# A nanobody against a peptidoglycan binding domain-containing protein

The nanobody covered a mostly helical surface of its target, a peptidoglycan binding domain-containing protein from Alphaproteobacteria. Several helices and a few loop residues made up the site, where aromatic and aliphatic side chains lay among polar and charged ones. All structures and binding outcomes described here came from computation rather than experiment.

Target sequence: MQVNAGGNAIKILQRLMQNFGQNLTVDGALGPKTCKIAHELWAQAPDHTVDAYGIARRNYYYQLADRRATSRKYARRRDGGKGGWIRRAEEFISPRFQLTDMEHQQRTASWA

Starting nanobody: EVQLVESGGGLVQAGGSLRLSCVASGITSSRGIYAWYRQPPGNERDWVATIFSDFTTYADSVKGRFTVSRDNAKNTLYLQMNSLEPEDTATYYCWDDFNSIWGQGTLVTVSS

The two are predicted to dock like this:
Amino acid sequence: MQVNAGGNAIKILQRLMQNFGQNLTVDGALGPKTCKIAHELWAQAPDHTVDAYGIARRNYYYQLADRRATSRKYARRRDGGKGGWIRRAEEFISPRFQLTDMEHQQRTASWA
Amino acid sequence: EVQLVESGGGLVQAGGSLRLSCVASGITSSRGIYAWYRQPPGNERDWVATIFSDFTTYADSVKGRFTVSRDNAKNTLYLQMNSLEPEDTATYYCWDDFNSIWGQGTLVTVSS
């Protein structure tokens, strides 16, 4: 499900935690505070937490492609459709939270 | 390209109510994570509330008094603030995780 346990995956989780009001540093390290907060979030709202993390991971790939033009092909196909990064991220997001084709096209419209 | 514009701030007496709005001027995802933050005068920006689909969560200091909601048809995020206290005085900002953008802020002043 997750990409490897590298710094990017942990930073995505930590940014999500900040968006849910947790006070922590986004440093990419799976330390005691990050582990405690993850346990609390999964216990409190497991289904929402799984979807929220998948959404955060998908959004991270769009943000990465925003700043790295050479990565855009992994997020947007030549025909304008969802690239492999987006499709894989959305496999772990409930269908009702997956982007429509229009939303994806509009999100990537500024990519030359 | 996408911009967030907060409105609805102003001067209000303690115990009063205000509803803040955050309107996106472009296309955002109705399936994203959105949040309100506030920055009291001379202080750092503090998290207030997050909404993700029908899941909402709040800072302890505002639970029971503030309600976050979203109208997808209007592309608008709301913060209903009731039973306002002088400690709620701050500039309120909305955050769109999908586009990774902040609004410009709207000032709320609560007088005793």

Residues are numbered sequentially along each chain, rather than by an antibody scheme. Each mutant was made from the best design so far and compared with it.

## The CDR2 turn and the end of CDR3

Asp54Ser on the binder left predicted binding flat against the starting design. In CDR2, Asp54 had formed a hydrogen bond with the target's His48, which the shorter serine only grazed. The binder's Ser29 meanwhile gained a hydrogen bond to the target's Glu103, possibly offsetting the loss. Asp54 was retained.

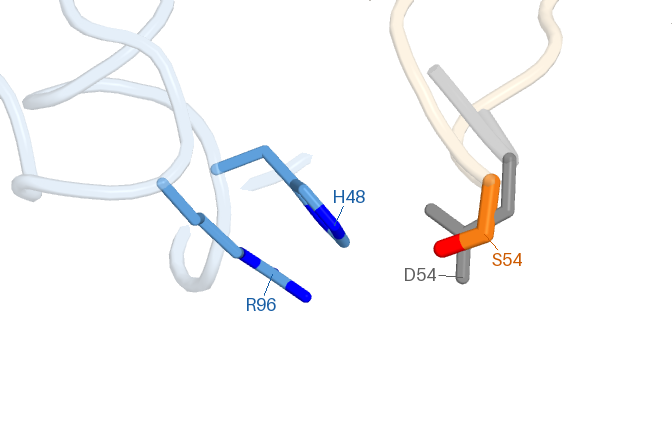
Asp54Ser beside the target's His48 and Arg96, with the old side chain in gray, the new one in orange and target residues in blue. Dashes in these pictures mark polar contacts in a single prediction; only those that persist from model to model count as bonds in the text.

With Ser100Ala, predicted binding held steady. The CDR3 serine had both packed against the target's Gln63 and hydrogen-bonded to it. Alanine, lacking the hydroxyl, kept only the packing, which suggested that the bond contributed little. The mutation was not kept.

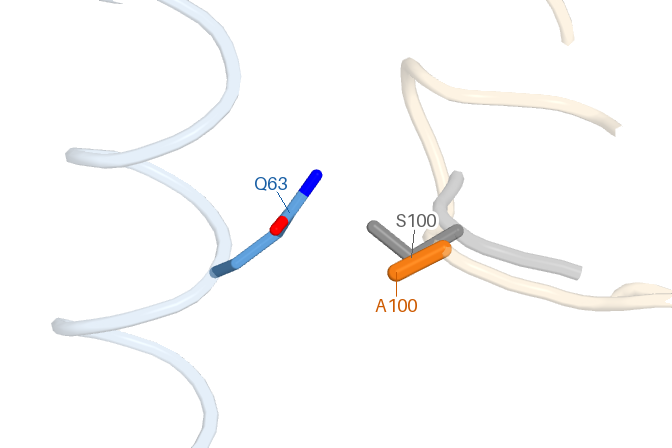
Ser100Ala next to the target's Gln63.

For the binder carrying Ser100Asn, the predicted association was favored over the starting design. Like alanine, asparagine rested against the target's Gln63 without the hydrogen bond, but the binder's Trp95 now also touched the target's Asn19. The benefit may therefore have been indirect, since the contacts at position 100 did not explain it. This mutant became the best design so far.

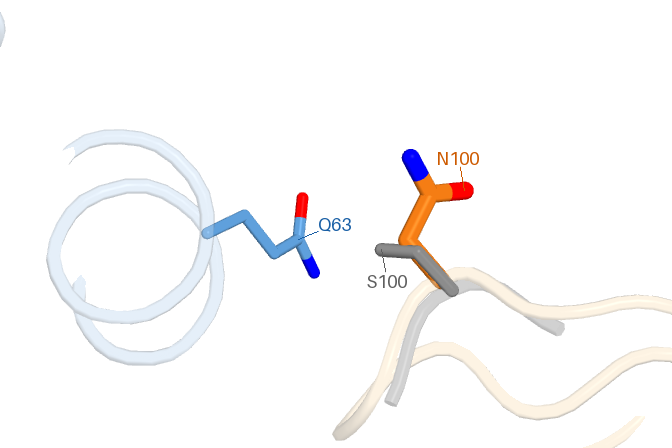
Ser100Asn with the target's Gln63.

## The CDR2 face around the target's Phe20 and His48

Phe52Tyr, Phe55Leu and Thr57Leu, made together in CDR2, lowered predicted binding. The binder's Phe52 had lain among the target's His48, Asp51, Ala52, Ile55 and Phe97. Tyrosine instead packed against Phe20 and Ala52 and hydrogen-bonded to the His48 backbone. Leu55 made no lasting contact where phenylalanine had touched the target's Phe20 and His48, while Leu57 met Phe20 as threonine had. The binder's Asp54 traded its His48 bond for a salt bridge with the target's Arg96. The loop seemed to have settled differently, but no single mutation could be blamed, and all were dropped.

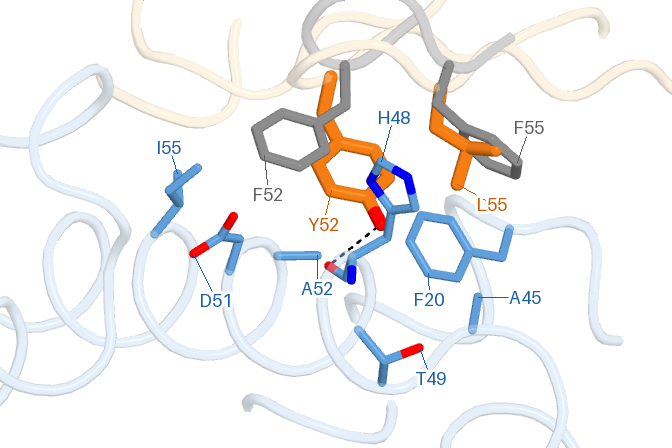
Phe52Tyr and Phe55Leu near the target's Phe20, His48, Ala52 and Ile55.

With Phe55Val alone, predicted binding deteriorated. The binder's phenylalanine had spanned the target's Phe20 and His48, whereas valine reached only His48. The binder's Phe52 and Asp54 also lost their contacts with that histidine. A large ring at position 55 probably both covered this surface and steadied its neighbors, and Phe55 stayed.

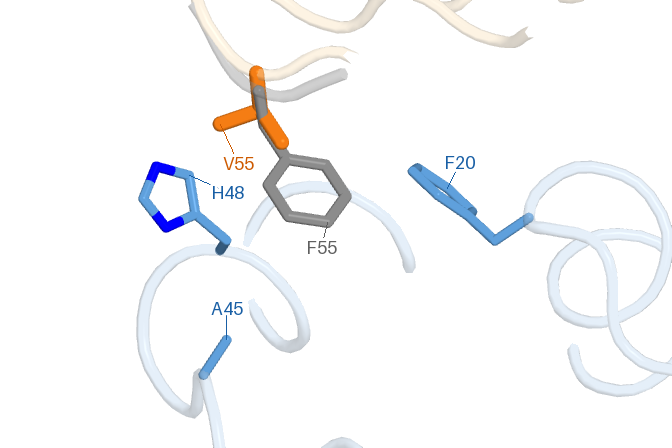
Phe55Val beside the target's Phe20, Ala45 and His48.

## CDR3, CDR1 and the base of CDR2

For the binder carrying Phe98Leu, the modelled association was favored over the best design so far. Both side chains, in CDR3, packed against the target's Asn59, Tyr62, Leu99 and Arg107, and the backbone hydrogen bond to Arg107 persisted. The unchanged contacts offered no explanation, though a smaller, flexible hydrophobe may have fitted more comfortably than a rigid ring. Leu98 was carried forward.

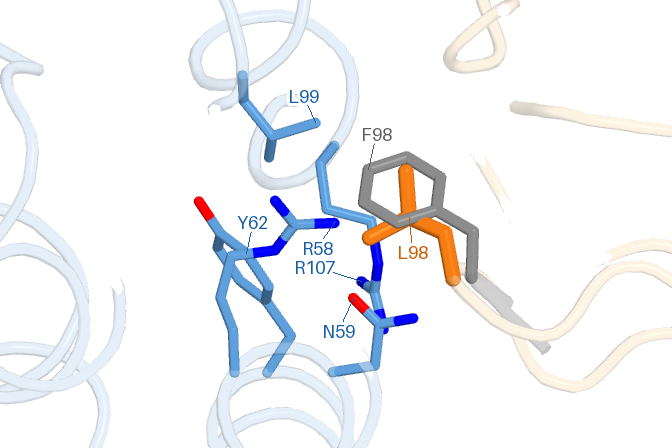
Phe98Leu among the target's Asn59, Tyr62, Leu99 and Arg107.

Ile27Leu on the binder left computed binding about level. In CDR1, isoleucine had rested on the target's Met102, Glu103 and Gln106, while leucine held no consistent contact. Losing that packing at no evident cost suggested a peripheral patch. Ile27 remained.

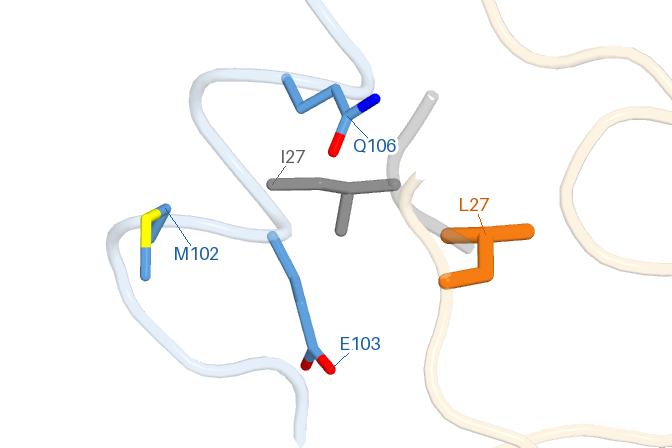
Ile27Leu near the target's Met102, Glu103 and Gln106.

With Thr50Ile, predicted binding weakened. This CDR2 threonine had hydrogen-bonded to the backbone of the target's Asn19 and packed against Phe20. Isoleucine touched both residues but had no hydroxyl to offer. The binder's framework residue Trp47 also lost its bond to the Asn19 backbone, and Asp54 its bond to the target's His48. Covering a polar backbone group with a hydrocarbon was probably costly, and the mutation was discarded.

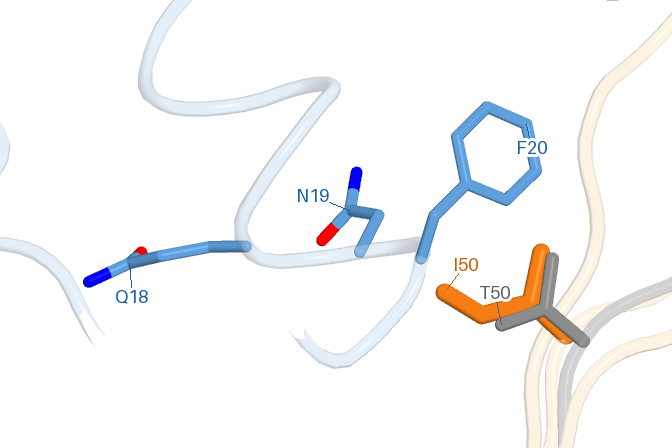
Thr50Ile against the target's Gln18, Asn19 and Phe20.

For the binder carrying Leu98Gln, the predicted association was disfavored relative to the best design so far. Glutamine gained a hydrogen bond to the target's Arg58 and kept the backbone bond to Arg107, but of leucine's packing partners only Leu99 remained. Next door, the binder's Asp97 lost its packing against the target's Asn59 and its backbone bond to Gln63. The new polar contact apparently could not replace the nonpolar packing that leucine and phenylalanine supplied. Leu98 was retained.

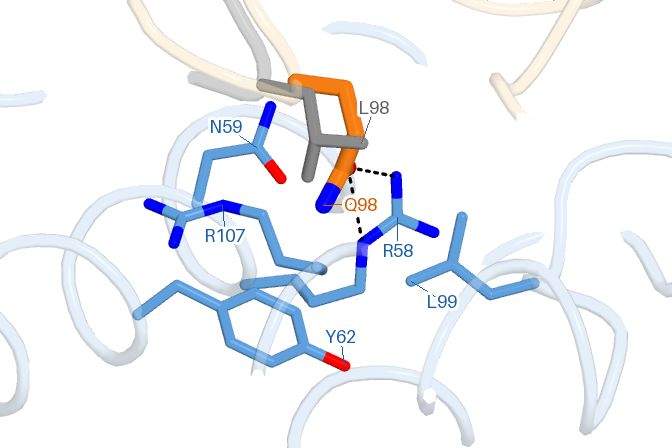
Leu98Gln with the target's Arg58, Asn59, Tyr62, Leu99 and Arg107.

Ile27Lys on the binder kept predicted binding flat. Lysine gave up isoleucine's packing against the target's Met102 and Glu103 and only brushed Gln106. Despite its positive charge, it formed no salt bridge with Glu103. As with leucine, the position seemed to matter little, and the mutation was not kept.

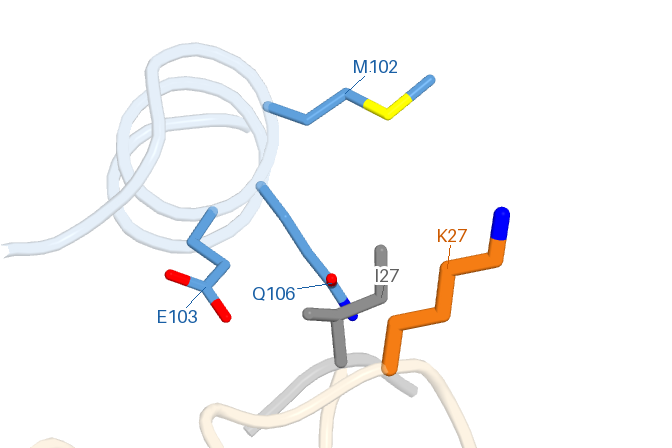
Ile27Lys near the target's Met102, Glu103 and Gln106.

## The CDR2 aromatics and the middle of CDR1

With Phe52Ile, modelled binding deteriorated. Isoleucine touched the target's Phe20 and Ala52, abandoning the ring's contacts with His48, Asp51, Ile55 and Phe97. The binder's Arg31 gained contacts with the target's Arg58, Gln98 and Leu99, but hydrogen bonds from the binder's Tyr37 and Asp54 disappeared. Tyrosine had shifted toward the target's Phe20 in much the same way, so the site may suit a flat ring with no polar tip. Phe52 stayed.

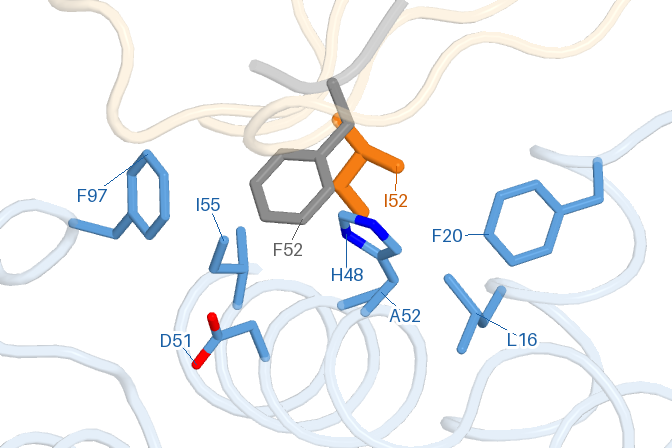
Phe52Ile among the target's Phe20, His48, Asp51, Ala52, Ile55 and Phe97.

For the binder carrying Ser30Thr, the computed association was on par with the best design so far. The CDR1 serine had only skimmed the target's Glu103, and threonine made no stable contact. There was apparently little to lose, and nothing for the added methyl group to pack against. The mutation was set aside.

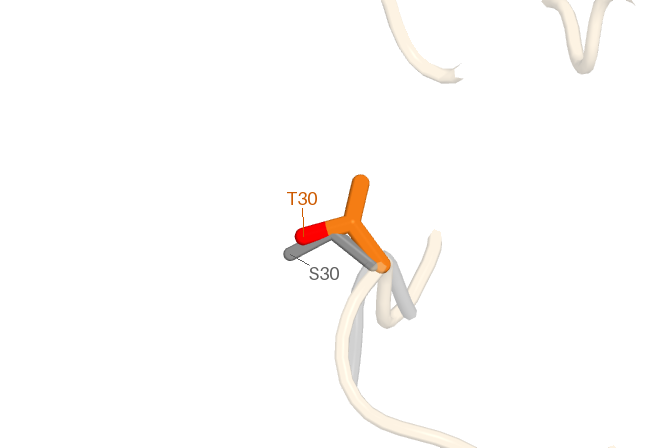
Ser30Thr, with no target residue close enough to be drawn.

Phe55Trp on the binder raised predicted binding. Tryptophan kept phenylalanine's contacts with the target's Phe20 and His48 and extended to Leu41, Gln44 and Ala45. It also hydrogen-bonded to Gln44, something the indole NH allows and a phenyl ring cannot offer. Together with the contacts lost by valine and leucine, this pointed to a surface that rewarded a broad aromatic side chain. The mutant became the best design so far.

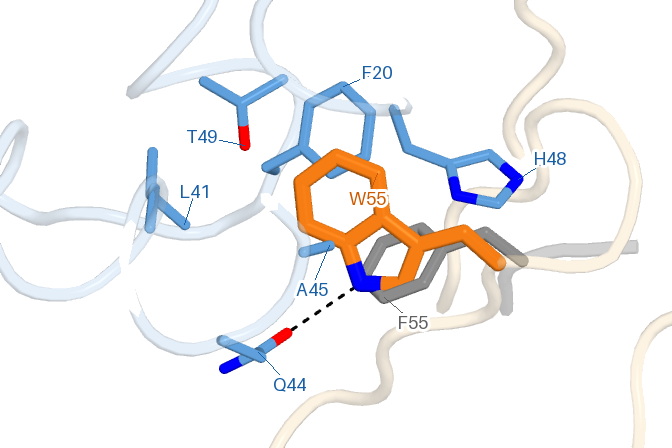
Phe55Trp against the target's Phe20, Leu41, Gln44, Ala45 and His48.

With Ser30Tyr, predicted binding held steady. Neither serine nor tyrosine kept in contact with the target in this background, so the extra bulk presumably lay in solvent. The best design so far was unchanged.

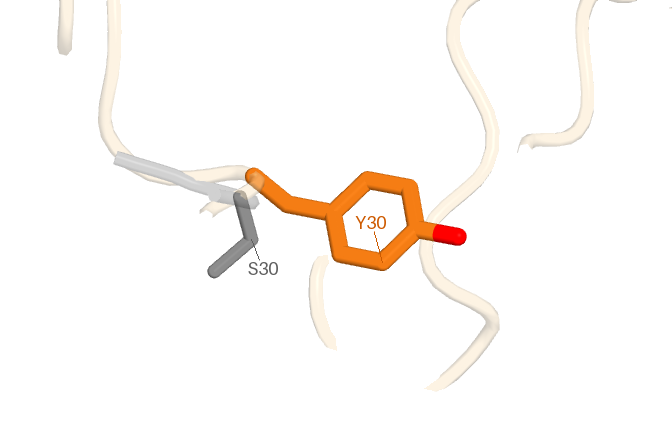
Ser30Tyr, shown without target residues because none lay close enough.

## The CDR loops around the target's Phe97, Asn59 and Phe20

For the binder carrying Ser30Tyr, Ser53Asn and Leu98Ile together, the predicted association was favored over the best design so far. Where Ser30 had made no lasting contact, tyrosine now packed against the target's Phe97 and hydrogen-bonded to the Arg96 backbone. In CDR2, Asn53 kept serine's contact with Phe97 and added a hydrogen bond to the target's His48. Ile98 preserved leucine's contacts and gained a backbone bond to the target's Gln63. Tyr30 had made no difference alone, so it may have needed the other mutations to engage, but the credit could not be divided. All three were carried forward.

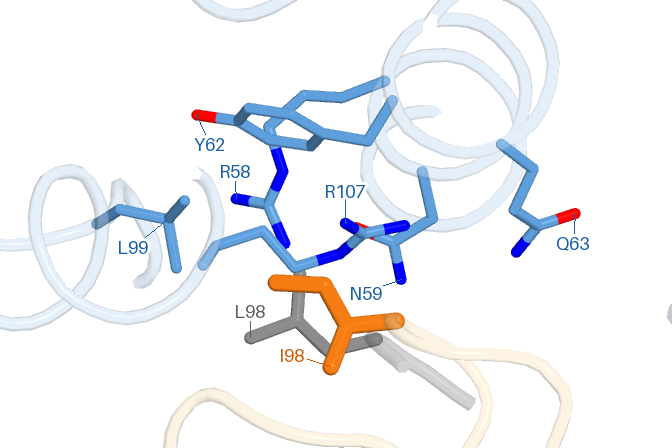
Leu98Ile among the target's Asn59, Tyr62, Gln63, Leu99 and Arg107.

Asp97Leu on the binder sent predicted binding sharply down. The CDR3 aspartate had packed against and hydrogen-bonded to the target's Asn59, while its backbone bonded to Gln63. With leucine, the complex could not be modelled with confidence, so its contacts were unknown. Removing a polar partner for Asn59 plausibly unseated the loop. Asp97 was retained.

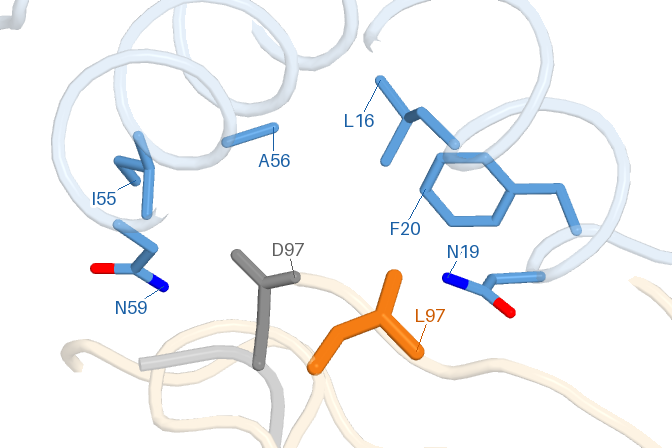
Asp97Leu near the target's Asn19, Ile55, Ala56 and Asn59.

With Ile33Tyr, computed binding deteriorated. The CDR1 isoleucine had fitted against the target's Phe20, Ala52 and Ile55. Tyrosine left Ala52 and reached Leu16 and Asn19. The binder's Arg31 picked up contacts, but Tyr30 came off the target's Phe97 and Asn53 lost its bond to His48. The longer ring probably displaced the surrounding loops, and the mutation was dropped.

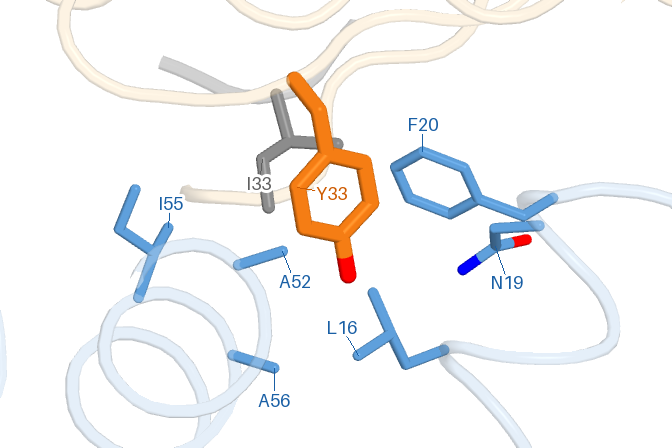
Ile33Tyr among the target's Leu16, Asn19, Phe20, Ala52 and Ile55.

For the binder carrying Thr57Phe, the predicted association was strongly disfavored relative to the best design so far. The new CDR2 ring kept threonine's contact with the target's Phe20 and added Leu41, but the binder's Ile33 lost Phe20 and Asn53 lost its bond to the target's His48. The ring may have crowded the area occupied by the binder's Trp55, although the contacts did not account for so large a drop. Thr57 stayed.

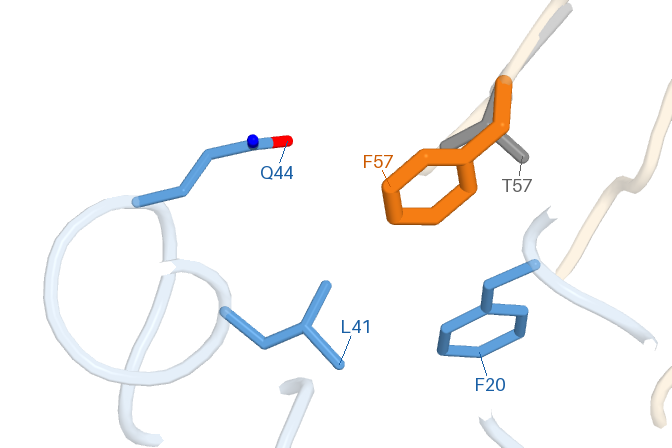
Thr57Phe beside the target's Phe20, Leu41 and Gln44.

## The interface as a whole

The best design overall differed from the start by Ser30Tyr, Ser53Asn, Phe55Trp, Phe98Ile and Ser100Asn. Its interface was modelled with confidence, and its predicted binding was far better than that of the starting nanobody.

Final nanobody: EVQLVESGGGLVQAGGSLRLSCVASGITSYRGIYAWYRQPPGNERDWVATIFNDWTTYADSVKGRFTVSRDNAKNTLYLQMNSLEPEDTATYYCWDDINNIWGQGTLVTVSS

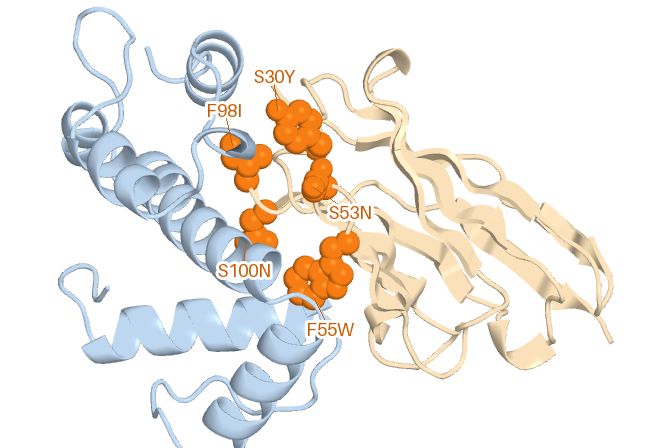
The whole final complex, with the target in pale blue, the binder in pale orange and side chains that differ from the start as orange spheres.

The predictions favored shape-matched hydrophobic side chains at the center of the interface. On the binder, that meant phenylalanine at 52 between the target's His48, Ile55 and Phe97, tryptophan at 55 reaching from Phe20 to Gln44, and isoleucine at 33 against Ala52 and Ile55. Position 98 did best with leucine or isoleucine against the target's Tyr62 and Leu99.

Polar partners were favored beside this core, above all the binder's Asp97 for the target's Asn59 and Thr50 for the Asn19 backbone. Asparagine was preferred at binder position 100 for unclear reasons, and Tyr30 and Asn53 were supported only as a set with Ile98. Positions 27 and 54 tolerated the changes tried.

The predictions argued against hydrocarbon replacements for the binder's Thr50 and Asp97, smaller aliphatic residues at 52 and 55, glutamine at 98, and aromatic bulk at 33 or 57. A new contact was of little use when it came with the loss of established ones around it.